Designing an antibody Fv against a TfoX N-terminal domain protein

The target is a bacterial TfoX N-terminal domain-containing protein, and the sequence used here may cover only one domain of it. The site combines a helical stretch, the loop that follows it and a basic patch nearer the C-terminus.

Target sequence: MTDPYASVKAHFEDVEGVIVNAGRGAQGLKVGKKMFAMFYKGDLLLTLPEARVEALIAAGRGLPFDPGTGKVMKNRVLIPASKKRTWIKLCEEAAEAAG

Starting Fv: VH: DVQLQESGPSLVKPSQTLSLTCSVTGDSITRRIWSWIRKFPGNRLEYMGYVGYSGRTFYNPSLKSRISITRDTSKNQYYLDLNSVTTEDTATYYCANSPLDYWGQGTLVTVSA VL: DIVLTQSPATLSVTPGNSVSLSCRASQSVDEYLHWYQQKSHESPRLLIKYASESVSGIPSRFSGSGSGTDFTLSINSVETEDFGMYFCQQGETPLLTFGGGTKLEIK

Predicted complex (target, then binder):
């Protein structure tokens, strides 16, 4: 029963320009005010360009994200905890896209 | 459960456009990414491309000058158009959702004079 | 393009025996390697995803292993319904590619 995000948080604590947001409300990783990775119910929710989100989902590397509206969010991709080995590199990509 | 069914001609003449329809039931076409794959004689599979949520496409570079994948959300269908076909385009064509876990039954298209 | 090389091309086996099928990638695909079965006149059926993850509804006698460039599909105690073609497929890149297949046939 450990923090599933511990290794991601540790990796980014020393990365210039990335803020590890652990306060109240949505938690995740930011560049400036832009949260590019959200710690979502044990999974990782990334913000990426729409074409990249589609490519990841098409290849089976991530899942579409619907926040309960019945509509898939086009610039969000969910990376399940079962694939946490891929989280750090995908977060680096999302951080670069955000900056 | 998502179900997919290909339809279209089984015989196409060289230089013509091969046009296929995939009819989808069990989910809205707007909620998934949809692919075309073909299998040549001799069991070689080739990924052709997909159409995404907003109608954005990705095409296999070897086909990009000849291929078009489109959709009609009101009919819950998506389409393959392959221009300027040759006998080398003879194959069984499959529609599938991405990441390729639901496939149609496939339709054999023969390109012959 | 990432080339997937499957071996052997044909594998003859007596039902009840176990077999292993090989897939080798021309460059690392990490864990993004999937296995499909295709019987005559049927569409491909997903057996194993992400090198080793089980798929709902697939018999437990199917298992997968490997990462990077070398992958194996294992079938413990082959049954008569298992005969057919087996393909590996990589999803590391947007251009998905498939192996040339292994035909599993009765000995």
């Amino acid at each position: 029963m450990t923090d599933p995000y511990a290794s991601v948080k540790a990796h980014f604590e020393d990365v210039e320009g990335v803020i590890v947001n652990a306060g109240r409300g949505a938690q995740g990783l930011k560049v400036g005010k832009k949260m590019f990775a959200m710690f979502y119910k044990g999974d990782l929710l990334l913000t990426l360009p729409e074409a990249r989100v589609e490519a990841l989902i098409a290849a089976g590397r991530g899942l579409p994200f619907d926040p309960g509206t019945g509509k898939v969010m086009k610039n969000r991709v969910l990376i399940p905890a079962s694939k946490k080995r891929t989280w750090i590199k995908l977060c680096e990509e999302a951080a670069e896209a955000a900056g | 459960d998502v179900q997919l069914q290909e339809s279209g001609p089984s015989l196409v003449k060289p230089s013509q456009t091969l046009s296929l329809t995939c009819s989808v039931t069990g989910d809205s076409i707007t909620r998934r990414i949809w692919s075309w794959i073909r299998k040549f004689p001799g069991n070689r599979l080739e990924y052709m491309g997909y159409v995404g949520y907003s109608g954005r496409t990705f095409y296999n570079p070897s086909l990009k000058s000849r291929i078009s994948i489109t959709r009609d959300t009101s009919k819950n269908q998506y389409y393959l158009d392959l221009n300027s076909v040759t006998t080398e385009d003879t194959a069984t064509y499959y529609c599938a959702n991405s990441p390729l876990d639901y496939w149609g039954q496939g339709t054999l298209v023969t390109v012959s004079a | 393009d990432i080339v997937l090389t499957q071996s052997p091309a044909t594998l003859s086996v007596t039902p009840g025996n176990s077999v292993s099928l090989s897939c080798r990638a021309s460059q690392s695909v990490d864990e993004y390697l999937h296995w499909y079965q295709q019987k005559s006149h049927e569409s491909p059926r997903l057996l194993i995803k992400y090198a080793s993850e089980s798929v709902s509804g697939i018999p437990s006698r199917f298992s997968g292993s490997g990462s990077g460039t070398d992958f194996t599909l294992s079938i413990n105690s082959v049954e008569t319904e298992d005969f057919g073609m087996y393909f590996c497929q990589q999803g590391e890149t947007p251009l998905l590619t498939f192996g040339g297949g292994t035909k599993l046939e009765i000995k």

On the target, the helical stretch presents E54, A55, I57, A58 and A59, the loop runs from G60 and R61 out to K74, and the basic patch consists of K83 and R85. Numbering is sequential along each chain and follows no antibody scheme. All structures and binding outcomes here come from computational prediction, and none has been measured. Each mutant is made from, and compared with, the best design so far, called the parent.

1. Light-chain E92→L replaces a glutamate that holds target R61 through a salt bridge and a backbone hydrogen bond. The mutant's predicted affinity exceeds that of the parent, and the change is carried forward. Leucine keeps only the backbone bond, so the salt bridge appears dispensable. A nonpolar side chain may support this part of CDR-L3 better, though no new contact accounts for the gain.

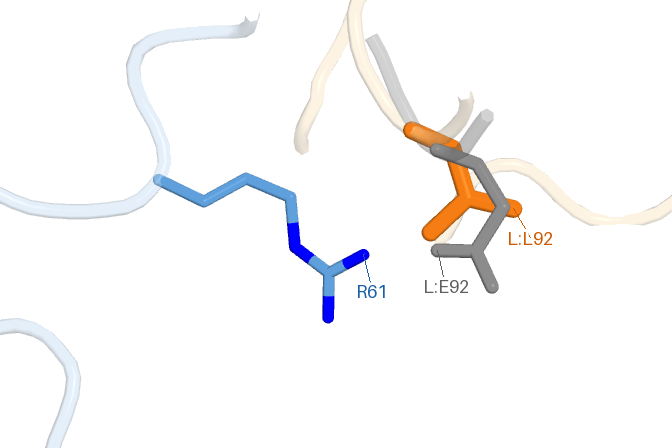
Light-chain E92→L beside target R61, with the old side chain gray, the new one orange and the target blue, as in all the close-ups. Here and below, any dashes link polar atoms that lie close in one sampled model; the text follows the consensus of the predictions, so the two can differ.

2. Light-chain G91→S is paired with the reversion L92→E. G91 only grazes target A59 and R61, while L92 makes the backbone bond to R61. This mutant's modelled grip is far looser than before, so the parent stays. The salt bridge returns, and serine lies against A59 and hydrogen-bonds to its backbone, but light-chain L96 loses its contact with A59. This pair alone cannot tell us how the blame divides.

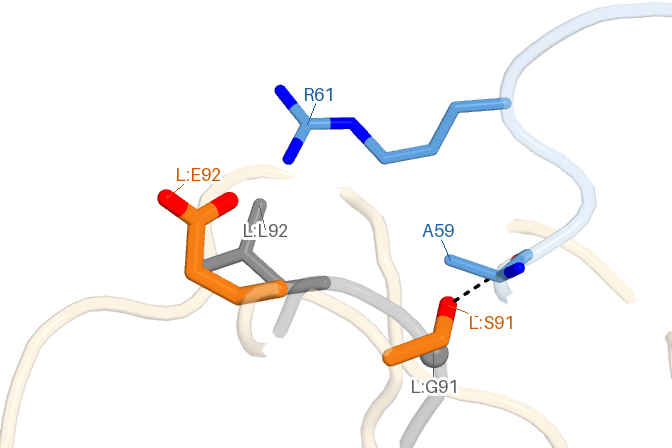
Light-chain G91→S and L92→E with target A59 and R61.

3. Heavy-chain Y53→A and S98→M come together. Y53, in CDR-H2, lies across target E54, I57 and V72 and makes a backbone hydrogen bond to E54, while S98, in CDR-H3, rests on target A58. The predicted outcome is a large loss of affinity. The Fv cannot be placed reliably, so there are no new contacts to read. Lost ring packing, crowding by methionine or both could be responsible.

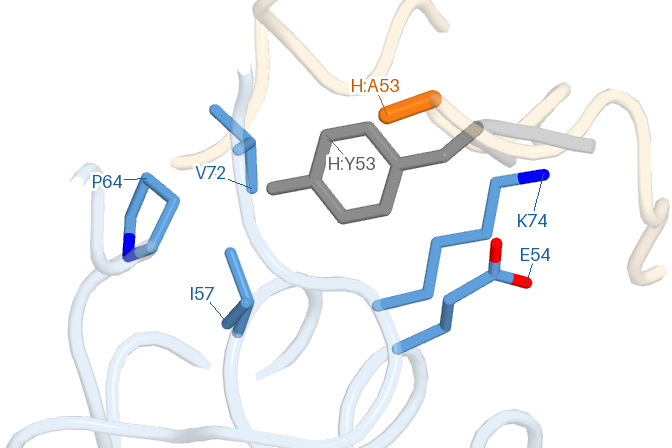
Heavy-chain Y53→A with target E54, I57, P64, V72 and K74.

4. Here light-chain G91→S is examined alone, at the glycine that skims target A59 and R61. Predicted binding is greatly diminished. Again serine contacts A59 and bonds to its backbone, and again light-chain L96 comes away from A59. Serine is therefore sufficient for a large loss, probably because even a small side chain disturbs the close fit of CDR-L3 against the helix.

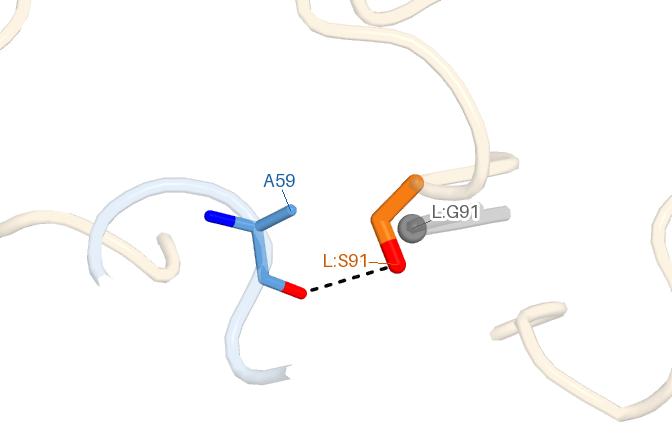
Light-chain G91→S beside target A59.

5. Light-chain P94→E changes a CDR-L3 proline that only just reaches target A55. The computed affinity surpasses the parent's, and this mutant becomes the new parent. Glutamate settles against A55, while heavy-chain Y50 loses its packing with target E54 and heavy-chain R56 its salt bridge to target E50. The new residue forms no salt bridge, so the benefit may come from its reach or from freeing the backbone of proline's constraint.

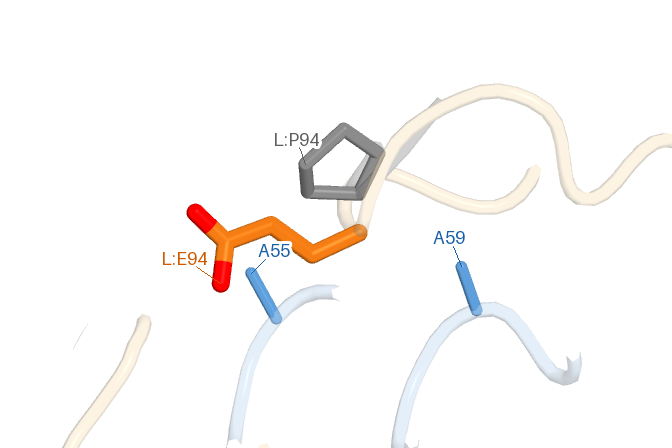
Light-chain P94→E with target A55 and A59.

6. Light-chain Y32→T removes a CDR-L1 ring that leans on target R61. The predicted hold on the target is much looser than before. Threonine still touches R61, so the contacts do not explain the loss. A short, beta-branched side chain may simply fill this space poorly.

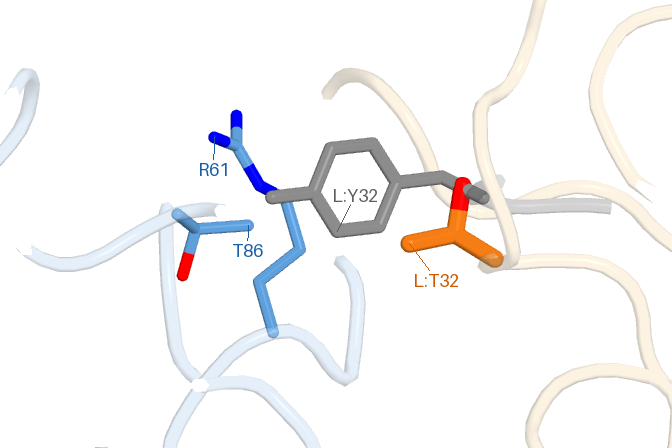
Light-chain Y32→T with target R61 and T86.

7. Light-chain L95→Q alters a CDR-L3 residue with no persistent target contact. The prediction is essentially no change in affinity, and the parent is retained. Glutamine does not engage the target either, which probably explains why the added polarity matters so little.

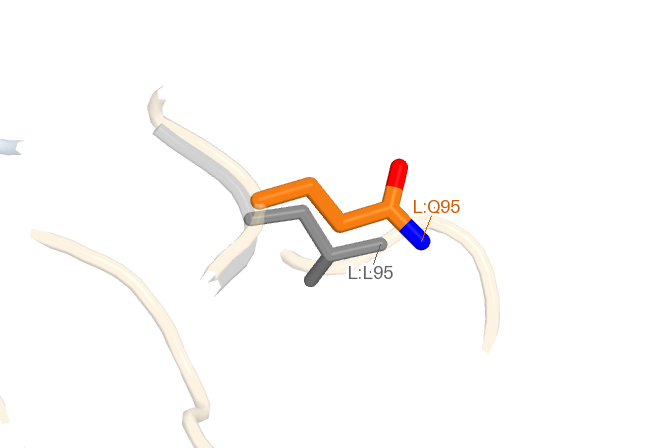
Light-chain L95→Q, with no target residue near enough to draw.

8. Light-chain L96→G deletes the side chain that sits against target A59. Modelled binding is sharply diminished. Glycine makes no lasting contact, and recovery of the salt bridge between heavy-chain R56 and target E50 does not compensate. Alanine offers only a methyl group, so the binder probably has to supply the nonpolar bulk that closes this gap.

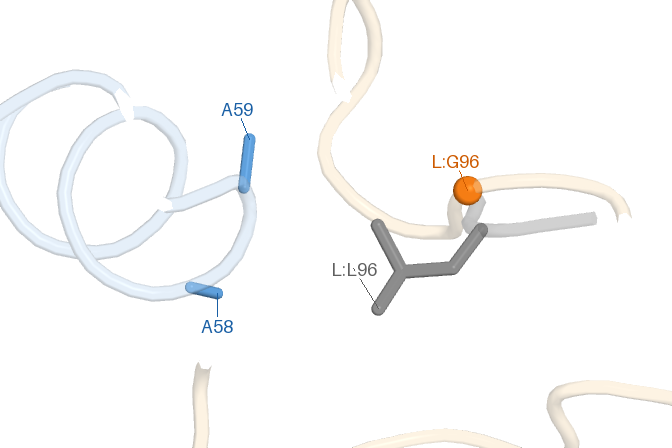
Light-chain L96→G with target A58 and A59.

9. Light-chain L92→G strips the side chain from the residue that makes a backbone hydrogen bond to target R61. The expected affinity trails that of the parent. The bond survives, and heavy-chain Y50 and R56 even regain their contacts with target E54 and E50, respectively. Leucine's contribution therefore looks indirect, perhaps steadying a loop that glycine leaves too flexible.

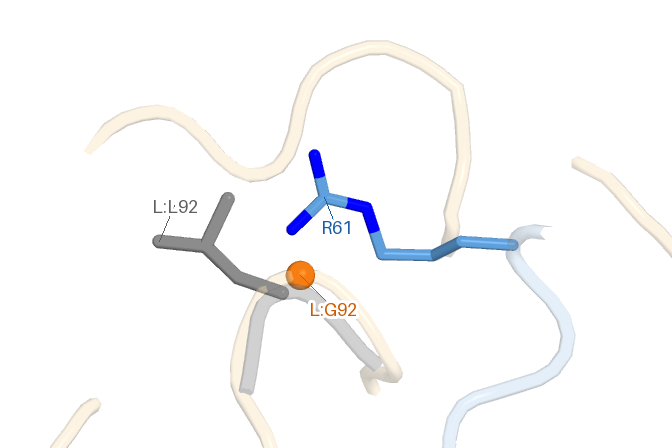
Light-chain L92→G beside target R61.

10. Heavy-chain G52→S and Y53→E change neighbours in CDR-H2. G52 brushes target E54, while Y53 makes its backbone bond there and covers E54, I57 and V72. The mutant's computed grip is far weaker than before. Heavy-chain S52 and S54 both gain hydrogen bonds to E54, but the tyrosine's contacts vanish and the new glutamate sits close to that same acid. Charge repulsion is a plausible cause, although neither change is tested alone.

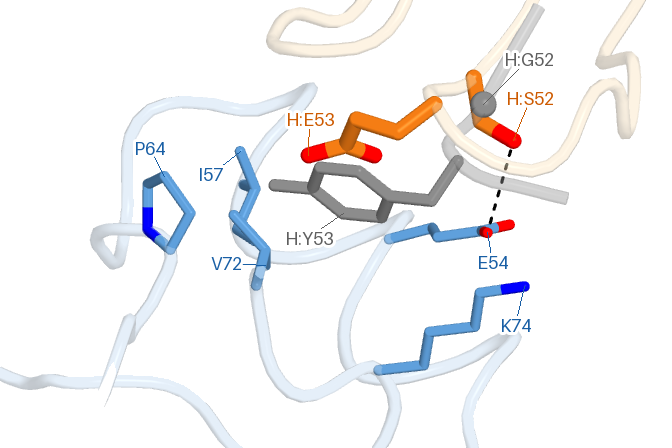
Heavy-chain G52→S and Y53→E with target E54, I57, P64, V72 and K74.

11. Heavy-chain R31→E accompanies light-chain Y50→R. R31 forms a salt bridge with target D66 and bonds to the backbone of G70, while Y50 bonds to the backbone of target G60 and lies against G60 and K83. A large loss of affinity is predicted. The glutamate merely skims target G70, K71 and V72, and the arginine keeps only the K83 contact. Each now carries the same charge as a former partner, so either could be at fault.

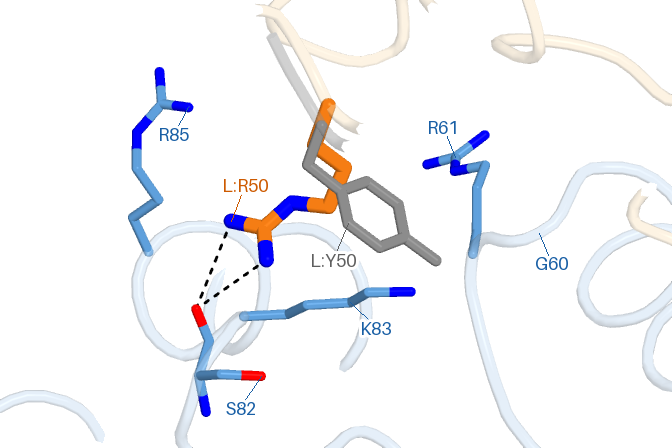
Light-chain Y50→R with target G60, R61, K83 and R85.

12. Light-chain E31→D and E53→D shorten two acids that pair with target R85 and K83, respectively. Predicted binding is practically unaffected, and neither change is kept. D31 now bridges both basic residues, D53 disengages, and heavy-chain R56 loses its salt bridge to target E54. One well-placed carboxylate may be able to serve the whole basic patch.

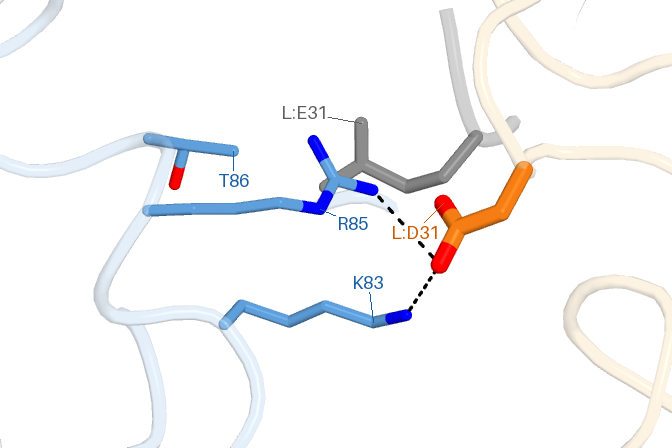
Light-chain E31→D with target K83, R85 and T86.

13. Heavy-chain R32→N and Y53→L replace a CDR-H1 arginine with no stable target contact and the tyrosine over target E54, I57 and V72. The predicted affinity exceeds the parent's, and both changes are carried forward. Asparagine lightly touches target I57 and P64, while leucine keeps the backbone bond to E54 and nestles against V72 and K74. Heavy-chain S54 gains hydrogen bonds to target E54, and heavy-chain R31 adds packing with target D66, although heavy-chain S98 and P99 ease away from target A58 and G60. The two changed loops may seat better, but the credit cannot be divided.

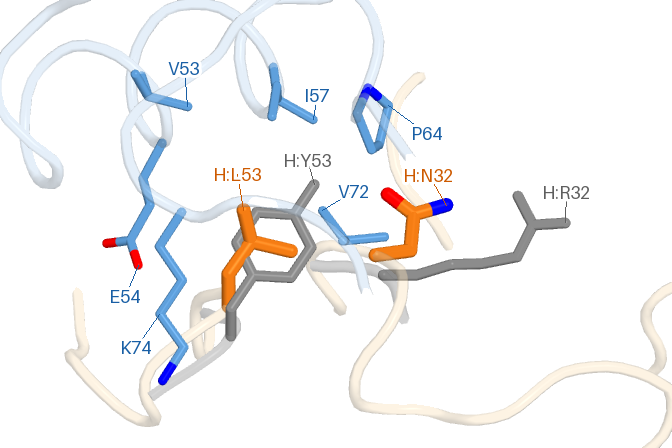
Heavy-chain R32→N and Y53→L with target E54, I57, P64, V72 and K74.

14. Light-chain L96→D replaces a leucine that, in this parent, only brushes target A58 and A59. The computed outcome is a steep loss of affinity. No trustworthy arrangement of the complex emerges, so the reason is conjecture: a carboxylate beside two alanines would shed water without finding a compensating partner.

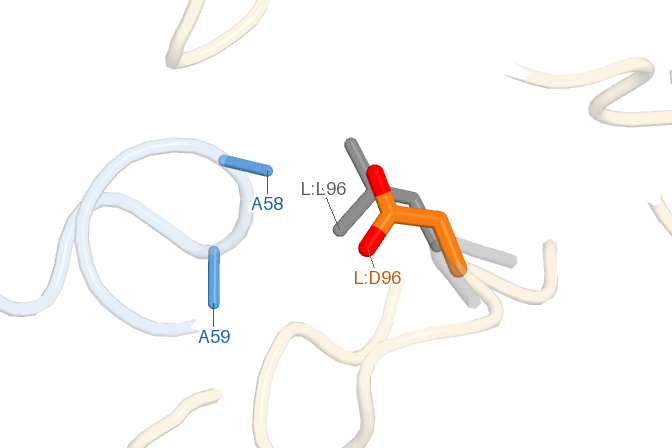
Light-chain L96→D with target A58 and A59.

15. Heavy-chain P99→Y changes a CDR-H3 proline in glancing contact with target G60. The modelled grip is looser than before. Tyrosine lies against target G60 and L63 and hydrogen-bonds to the backbone of G62 and L63, so the contacts do not explain the loss. Proline may hold the loop in a shape worth more than these additions.

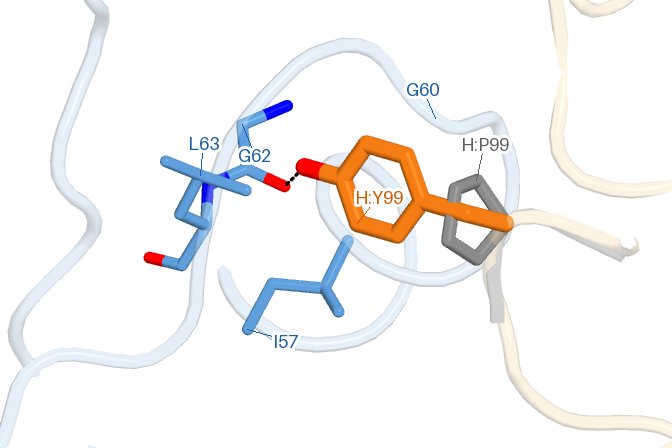
Heavy-chain P99→Y with target I57, G60, G62 and L63.

16. Here heavy-chain I33→W is combined with light-chain E31→W. I33 fits against target E54, I57 and A58, and E31 pairs with target R85. Predicted binding is greatly reduced, and the model finds no dependable placement for the Fv. One tryptophan may crowd the helix, while the other removes a charge partner for R85, and their effects cannot be separated.

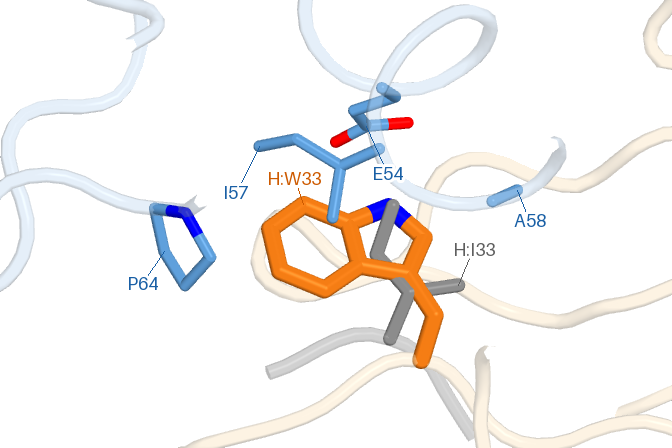
Heavy-chain I33→W with target E54, I57, A58 and P64.

17. Light-chain L96→F puts a ring in place of the leucine that grazes target A58 and A59. The computed affinity falls far below the parent's. Phenylalanine presses on both alanines and heavy-chain S98 regains A58, but heavy-chain R31 loses its packing with target D66. The ring may shift how the Fv sits. Taken with glycine and aspartate, this suggests a need for leucine's size and shape as well as its hydrophobicity.

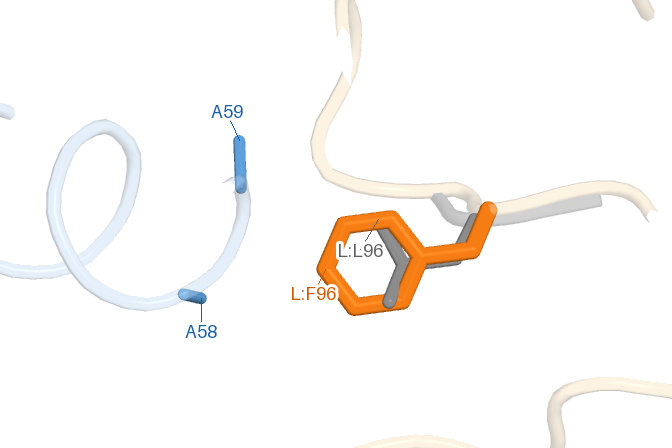
Light-chain L96→F with target A58 and A59.

18. Light-chain Y32→E exchanges the ring on target R61 for an acid. The predicted grip is about as tight as before, and the parent stands. Glutamate keeps the R61 contact and takes over the salt bridge to target K83 from light-chain E53, while light-chain L96 regains target A59. This looks like an even trade, and suggests that reach, which threonine lacks, matters more here than aromaticity.

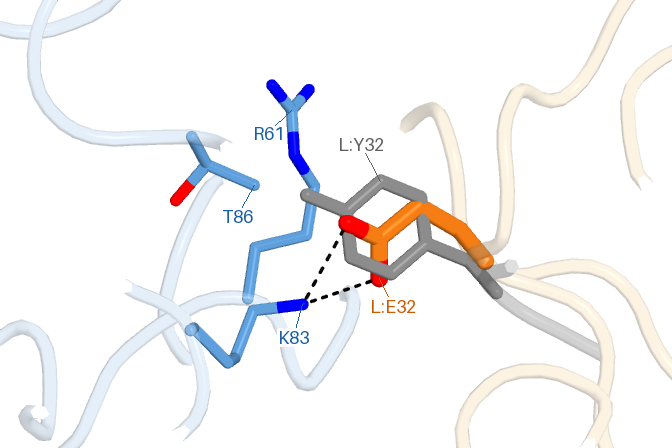
Light-chain Y32→E with target R61, K83 and T86.

The best design overall is mutant 13, which carries light-chain E92→L and P94→E with heavy-chain R32→N and Y53→L. It is predicted to bind far better than the starting Fv, and its interface is modelled with confidence.

Final Fv: VH: DVQLQESGPSLVKPSQTLSLTCSVTGDSITRNIWSWIRKFPGNRLEYMGYVGLSGRTFYNPSLKSRISITRDTSKNQYYLDLNSVTTEDTATYYCANSPLDYWGQGTLVTVSA VL: DIVLTQSPATLSVTPGNSVSLSCRASQSVDEYLHWYQQKSHESPRLLIKYASESVSGIPSRFSGSGSGTDFTLSINSVETEDFGMYFCQQGLTELLTFGGGTKLEIK

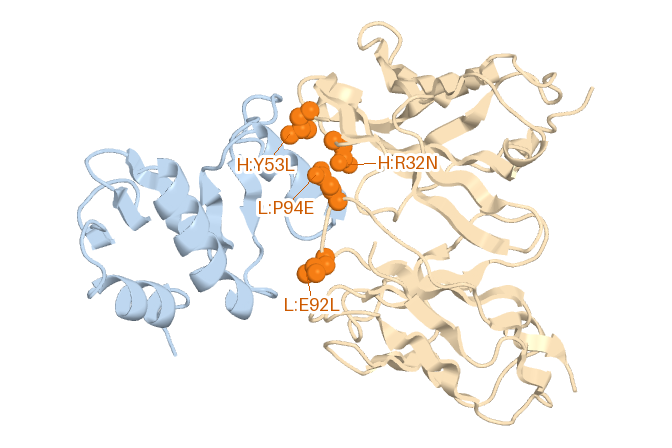
The whole final complex, with the target pale blue, the binder pale orange and the side chains that differ from the start as orange spheres.

On the heavy chain, the predictions favor an interface in which R31 meets target D66 and G70, I33 and Y50 cover the helix around A58, and S54 and R56 give target E54 polar and positive partners. Heavy-chain L53, introduced together with N32, supplies nonpolar packing against target V72 and K74.

On the light chain, they favor glycine at 91, leucine at 92 and 96, and glutamate at 94, facing the target's alanines and R61. Position 32 accepts tyrosine or glutamate against target R61, and Y50 bonds to the backbone of target G60. Target K83 and R85 are met by acids, with some freedom in where those sit, and light-chain 95 tolerates a polar replacement.

The predictions argue against serine at light-chain 91, glycine at 92, threonine at 32, a tiny, acidic or aromatic residue at 96, and tyrosine at heavy-chain 99. On the weaker evidence of paired changes, they also discourage like charges near target E54, D66 and K83, alanine at heavy-chain 53, and extra bulk at heavy-chain 33 and 98 or light-chain 31. Across this site, a close fit appears to count for more in predicted binding than an added hydrogen bond or salt bridge.